The target is a bacterial molybdopterin synthase sulfur carrier subunit.

Target sequence: MVKVKIPHFLRSKGEQEIELEATDIRELIEKLEERIHGVKSIIYDEKGDLNPFINIFVNDEDIRFLEGLDTKLKDGDKILIMPAIAGGDEN

Starting binder sequence: SPPLSEEEIEEIKRRMREYMEKAKIVGDKDLLILLEGMLNGGKIERKMISILNFLSNYLKKELKEMAQ

All structures and outcomes here were computed rather than measured, with each effect judged by comparing predicted interfaces.

## Mutant 1: I33Y

The starting binder served as the first template, the design against which a mutant was compared. Its I33, in helix 2, lay against target P83 and I85. With I33Y, predicted affinity decreased. The tyrosine only grazed P83 and lost I85, suggesting that a compact aliphatic group suited this nonpolar patch better than a long, flat ring.

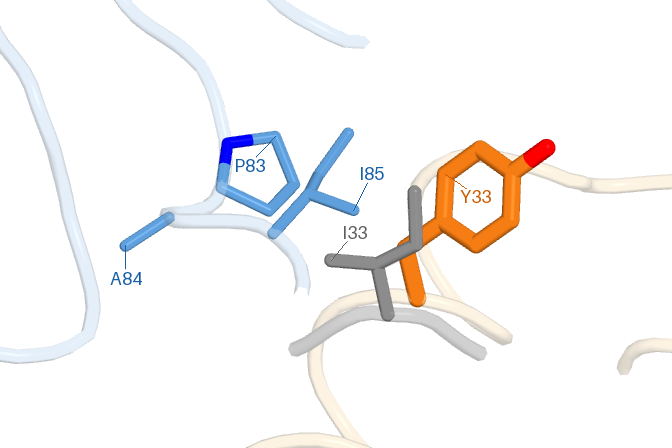
I33Y beside target P83, A84 and I85, with the old side chain gray, the new one orange and target residues blue. Dashes in these pictures mark polar contacts in a single prediction; the description keeps to bonds found in a majority of the models.

## Mutant 2: L31F and E62K

Binder L31, in helix 2, touched target F9, while E62, in helix 3, hydrogen-bonded to target S12. The pair L31F and E62K ranked lower than the template. F31 still met F9, but K62 found no lasting partner, and the salt bridge from binder E65 to target K13 disappeared. A new positive charge near K13 may have been unhelpful, though the two replacements were not separated.

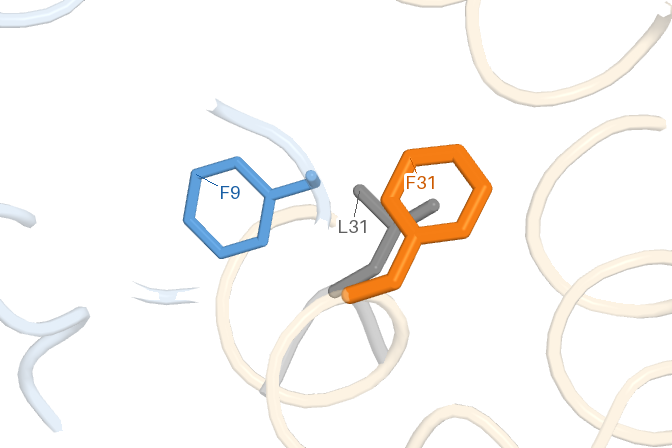
L31F shown with target F9.

## Mutant 3: M38V and E62V

M38V shortened a helix 2 side chain that rested on target F53, and E62V removed the carboxylate bonded to target S12. The calculation strongly disfavored this mutant. No reliable binding arrangement emerged, so its contacts could not be read. Valine has less reach than either original residue and is a poorer helix former, which could have mattered at either site.

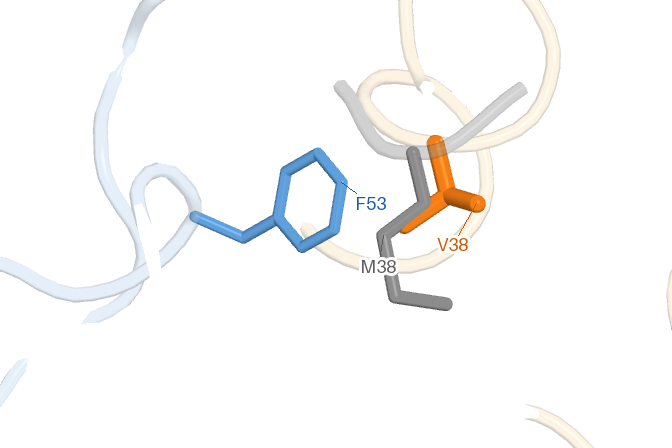
M38V shown with target F53.

## Mutant 4: F54K

In helix 3, binder F54 covered target L10, G38 and I42. Predicted binding was weaker after F54K. Of those partners the lysine kept only I42, and binder K47 lost its hydrogen bonds to the target backbone. Binder K61 gained a hydrogen bond to target S12, but this apparently could not make up for taking a broad ring off a nonpolar surface.

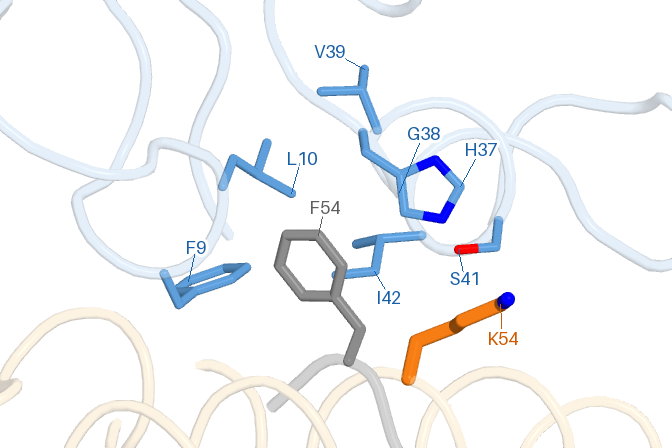
F54K among target residues including L10, G38 and I42.

## Mutant 5: L31W and F54W

L31W and F54W put tryptophans in place of the binder's leucine on target F9 and its phenylalanine on target L10, G38 and I42. The mutant scored far below the template, and its position on the target was uncertain. One or both of the bulky rings may have been too large for the space available.

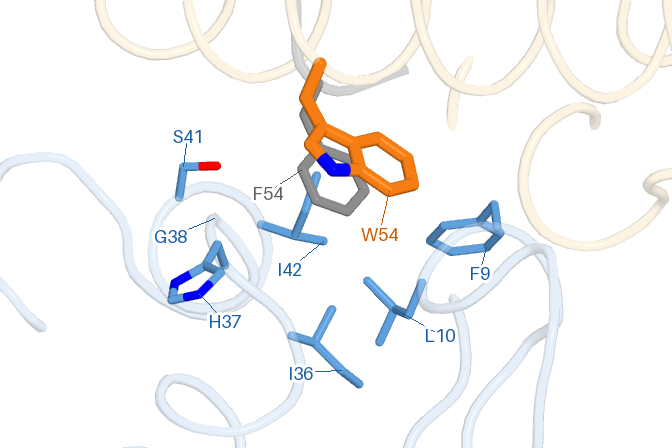
F54W, laid onto the earlier design's pose, near target F9, L10, G38 and I42.

## Mutant 6: L34F

Binder L34, in helix 2, touched target F9 and F53. Predicted affinity increased with L34F, and this mutant became the template. The phenylalanine retained both aromatic partners and also reached target I42, I54 and P83. It probably filled a hydrophobic hollow that leucine had only partly occupied, and since it was the sole replacement, the gain could be assigned to it.

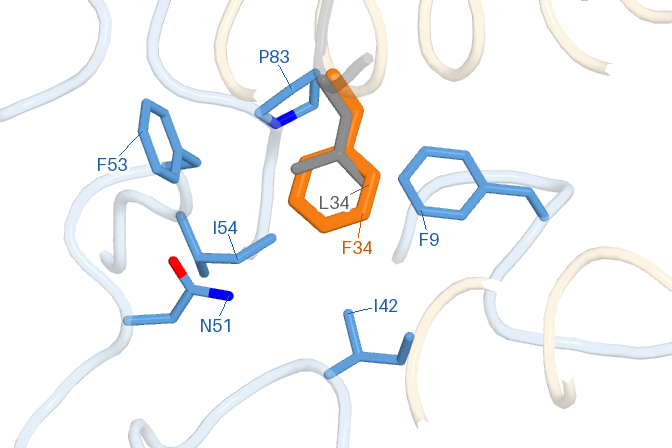
L34F with target F9, I42, F53, I54 and P83.

## Mutant 7: M38L and Y58I

Binder M38 leaned on target F53, and Y58, in helix 3, on target H8 and F9. Combining M38L with Y58I gave much weaker predicted binding. L38 still touched F53, whereas I58 held F9 but lost H8. Binder D30 picked up a hydrogen bond to the H8 backbone. Losing the ring at 58 was a plausible cause, although the leucine may have contributed.

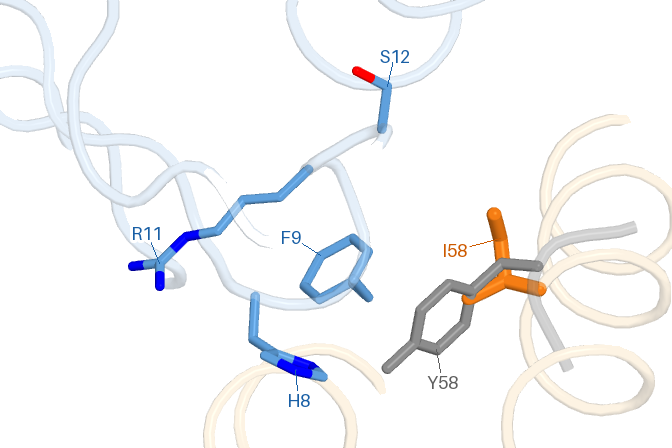
Y58I beside target H8, F9, R11 and S12.

## Mutant 8: L31I

L31I exchanged the binder leucine that touched target F9 for its isomer. This mutant ranked far lower, and the model could not place it on the target with confidence. No contacts were available to explain so large an effect. Isoleucine branches closer to the backbone, so it may have fitted poorly within the helix or against F9 despite being similarly hydrophobic.

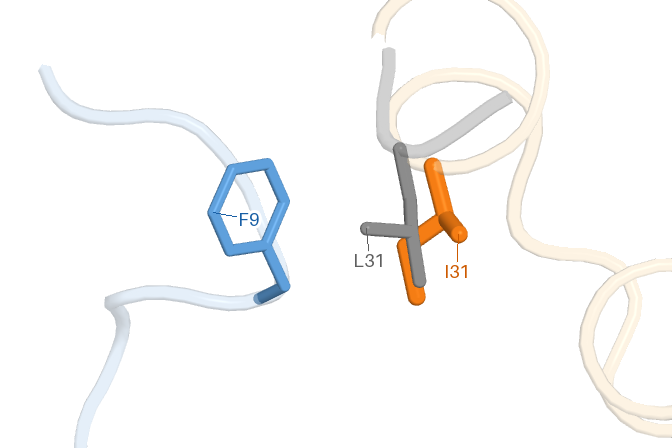
L31I shown with target F9.

## Mutant 9: M38K and G41A

Both M38K and G41A lay in binder helix 2, where M38 contacted target F53 and G41 only brushed it. Predicted affinity decreased sharply, and no dependable complex was obtained. A charge beside the F53 ring may have been costly, but the effect of the added methyl group at 41 could not be told apart.

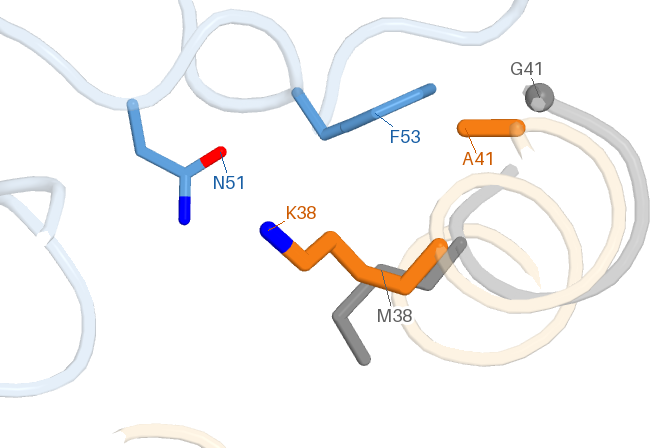
M38K and G41A near target N51 and F53.

## Mutant 10: G41S and K47S

Binder G41 was barely within reach of target F53. Binder K47, in helix 3, hydrogen-bonded to the backbone of target S41 and Y44 and lay along target D45 and E46. The calculation favored G41S with K47S, and both were carried into the template.

The new serine at 41 made fuller contact with F53. S47 touched only E46, while binder E62 regained a hydrogen bond to target S12. The lysine's backbone bonds were thus dispensable in this combination. Closer packing at F53 may have helped, but neither serine was tested alone.

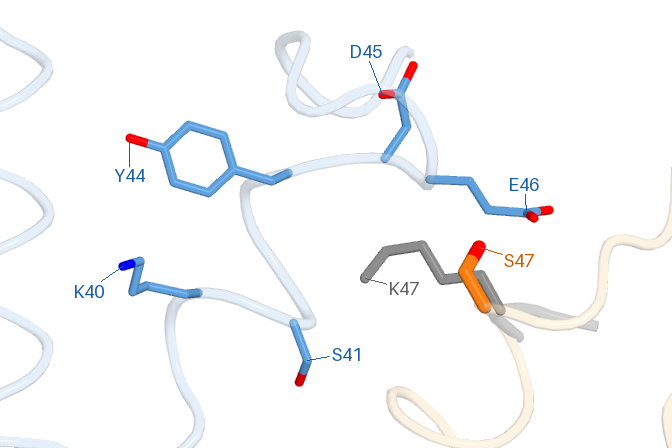
K47S with target S41, Y44, D45 and E46.

## Mutant 11: L31I, L55D and Y58W

Binder L31, L55 and Y58 all touched target F9, and Y58 also reached target H8 and S12. Together, L31I, L55D and Y58W were heavily disfavored by the calculation, which settled on no trustworthy arrangement. L31I alone had done the same to the previous template, so little could be learned about the other two. An aspartate against F9 would nevertheless be expected to pay a price for shedding water.

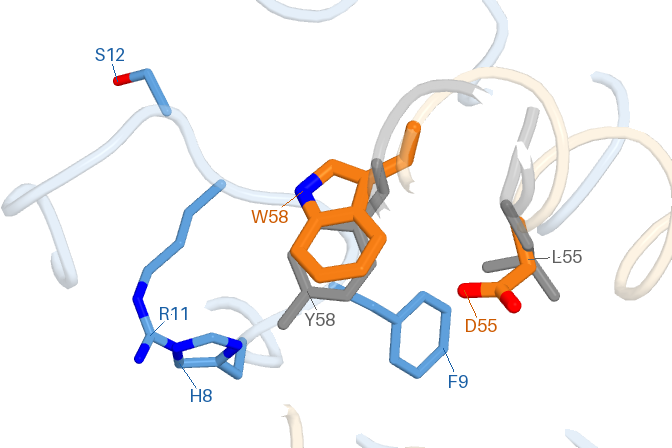
Y58W and L55D beside target H8, F9, R11 and S12.

## Mutant 12: E45T, Y58F and K61E

Binder E45 sat in a loop close to the like charge of target E46. In helix 3, Y58 contacted target H8, F9 and S12, and K61 contacted S12. With E45T, Y58F and K61E, the mutant scored above the template and took its place.

T45 lightly touched E46, F58 kept the tyrosine's partners, and E61 skimmed target S12 and K13. Binder E62 also came to rest against H8. Relief of repulsion at E46, loss of an unneeded hydroxyl and a negative charge near K13 were all reasonable explanations, but none was isolated.

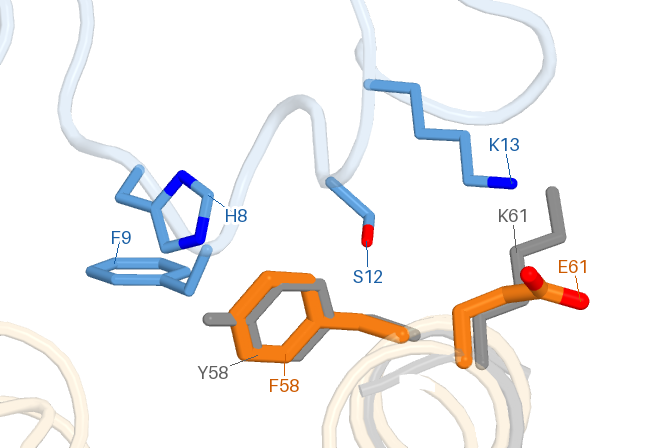
Y58F and K61E with target H8, F9, S12 and K13.

## Mutant 13: I51Y and F54Y

In helix 3, binder I51 touched target I42, while F54 spanned target L10, I36, G38 and I42. Introducing I51Y and F54Y weakened predicted binding. Y51 extended to target S41, D45 and N51, and Y54 hydrogen-bonded to the L10 backbone while trading I36 for V39. Binder E62 lost its bond to target S12. The broader contacts did not explain the decline, though partly burying the hydroxyls may have cost more than it returned.

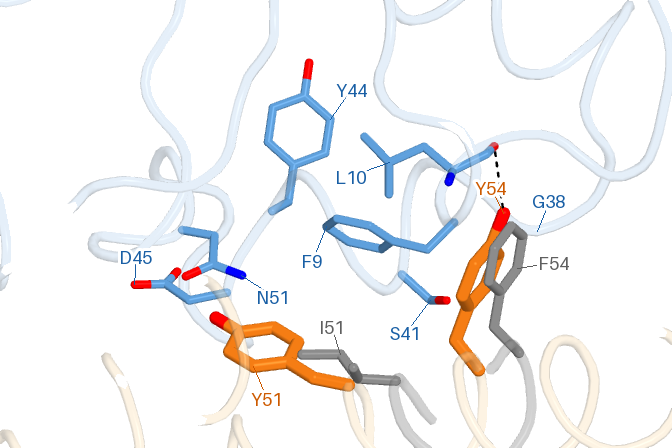
F54Y and I51Y with target residues including L10, G38, S41, D45 and N51.

## Mutant 14: L55F

Binder L55, in helix 3, rested against target F9. The L55F mutant ranked far below the template. Its ring touched both F9 and target I42, but binder F34 lost target P83 and binder D30 lost target P7. The extra bulk probably pushed helix 2 out of its seat, so the enlargement that had helped at 34 did not transfer to this position.

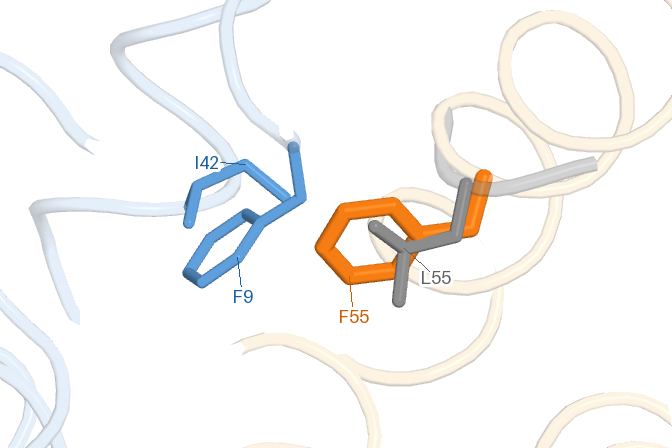
L55F with target F9 and I42.

## Mutant 15: D28E, I33M and E65D

Binder D28, in a loop, grazed target H8 and F9. I33 contacted target P83 and I85, and E65, in helix 3, formed a salt bridge with target K13. Predicted affinity decreased greatly with D28E, I33M and E65D.

E28 settled against H8, but M33 lost I85 and the shorter D65 no longer held K13. Binder D30 also left P83, F58 left S12, and E62 stopped leaning on H8. These conservative replacements seemed to loosen both edges of the interface, with the share of each unknown.

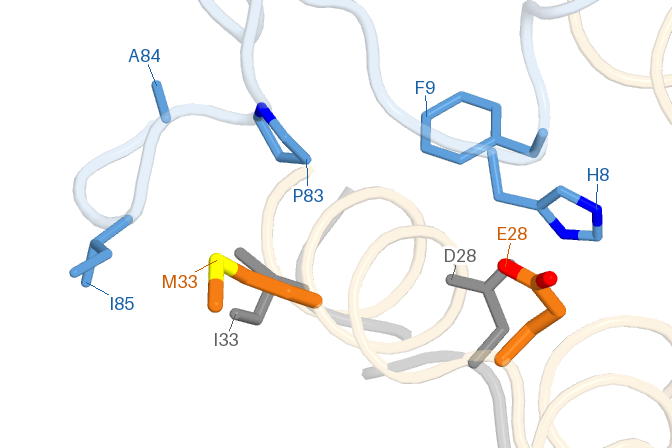
I33M and D28E with target H8, F9, P83, A84 and I85.

## Mutant 16: D30E and R46M

Binder D30, in helix 2, nestled against target P7, F9 and P83, while binder R46, in helix 3, made slight contact with target E46. D30E with R46M was disfavored by the calculation. E30 kept the same neighbors and added a hydrogen bond to the target H8 backbone, and M46 had no consistent partner. The contacts offered no clear cause, although removing a positive charge near E46 may have sacrificed some attraction.

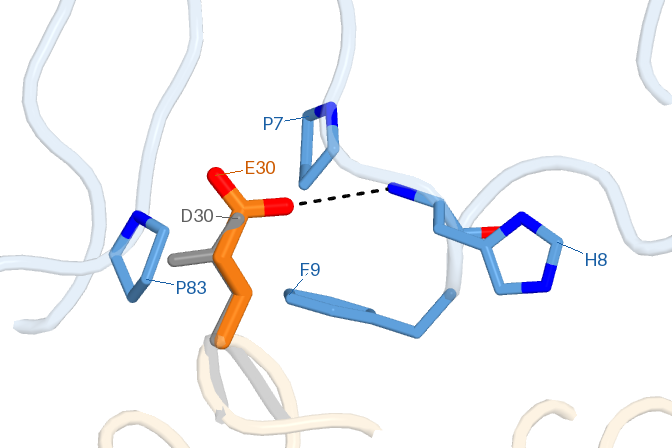
D30E with target P7, H8, F9 and P83.

## Mutant 17: L55Q, F58A and E61M

L55Q, F58A and E61M altered helix 3, where binder L55 touched target F9, F58 covered target H8, F9 and S12, and E61 lay at the fringe of S12 and K13. Predicted binding was far weaker, with no credible placement of the binder. Making 55 polar while truncating 58 presumably stripped much of the nonpolar cover from F9, though the individual effects were unresolved.

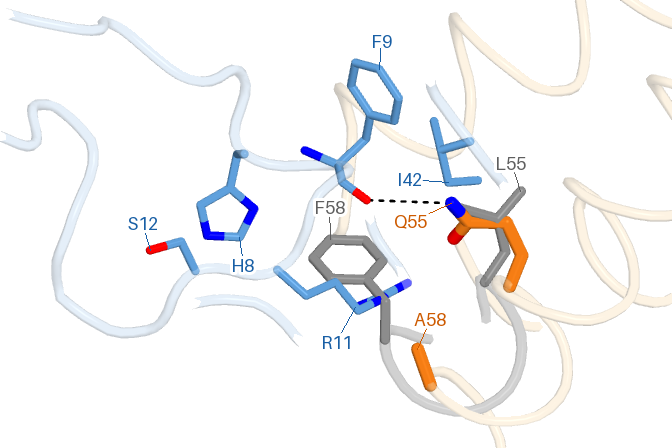
F58A and L55Q near target H8, F9, S12 and I42.

## Mutant 18: F58M

F58M, on its own, replaced the binder ring lying over target H8, F9 and S12. It scored below the template. Methionine kept F9 and S12 and reached target L10 and R11, but gave up H8. Binder E62 lost its hydrogen bond to S12, and E65 its salt bridge to K13. As with isoleucine earlier, an aliphatic side chain missed H8, suggesting that a six-membered ring helped seat this end of helix 3.

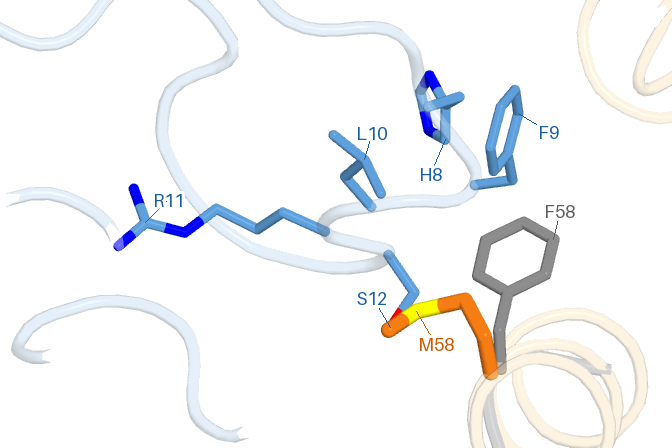
F58M with target H8, F9, L10, R11 and S12.

## Mutant 19: F34Q, F54L and E62P

Binder F34 sat among target F9, I42, F53, I54 and P83, and binder F54 lay on target L10, I36, G38 and I42. Binder E62 hydrogen-bonded to target H8 and S12. The combination of F34Q, F54L and E62P ranked much lower and yielded no convincing complex. It removed two central rings and introduced a helix-disrupting proline, any of which could have been damaging.

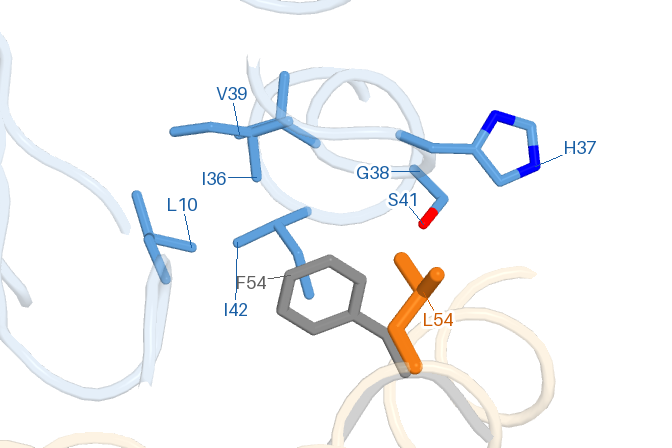
F54L, laid onto the earlier design's pose, with target L10, I36, G38 and I42.

## The resulting design

The best design was mutant 12, carrying L34F, G41S, E45T, K47S, Y58F and K61E. It ranked far higher than the starting binder, and its interface was predicted with confidence.

Final binder sequence: SPPLSEEEIEEIKRRMREYMEKAKIVGDKDLLIFLEGMLNSGKITRSMISILNFLSNFLKEELKEMAQ

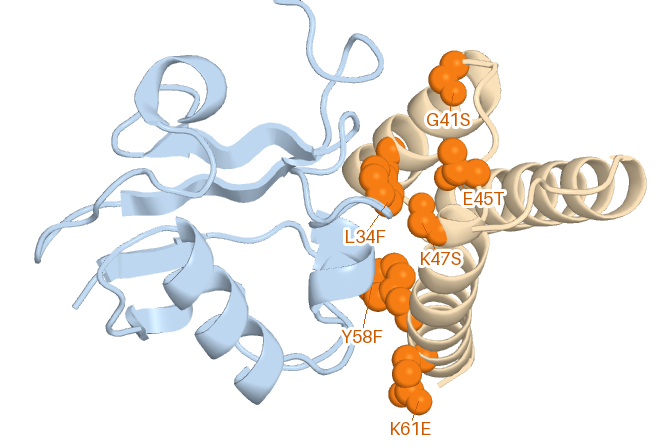
The whole final complex, with the target pale blue, the binder pale orange and side chains that differ from the start as orange spheres.

## What the predictions favored

The predictions favored a closely fitted nonpolar surface around target F9, I42, F53 and P83. Phenylalanine at binder 34 bridged all of these and was the only replacement shown to help by itself. Leucines at binder 31 and 55 flanked F9, with phenylalanine at 54 over target L10 and G38 and another at 58 against target H8 and F9. Binder I33 covered target P83 and I85, and I51 met target I42. Binder M38 and S41 lay on target F53, though methionine was only ever replaced alongside other changes.

At the rim, the preferred design kept a short aspartate at binder 30 and glutamates at 62 and 65, facing target H8, S12 and K13. It also had glutamate at 61 and small, neutral polar residues at 45 and 47 beside target E46. These preferences came from combined replacements and were less certain.

The clearest things to avoid were isoleucine at binder 31, a ring at 55, tyrosine at 33, lysine at 54 and methionine at 58. Added bulk or new hydrogen bonds often accompanied weaker predicted binding, so the calculation appeared to favor side chains that filled available space while leaving neighboring contacts intact.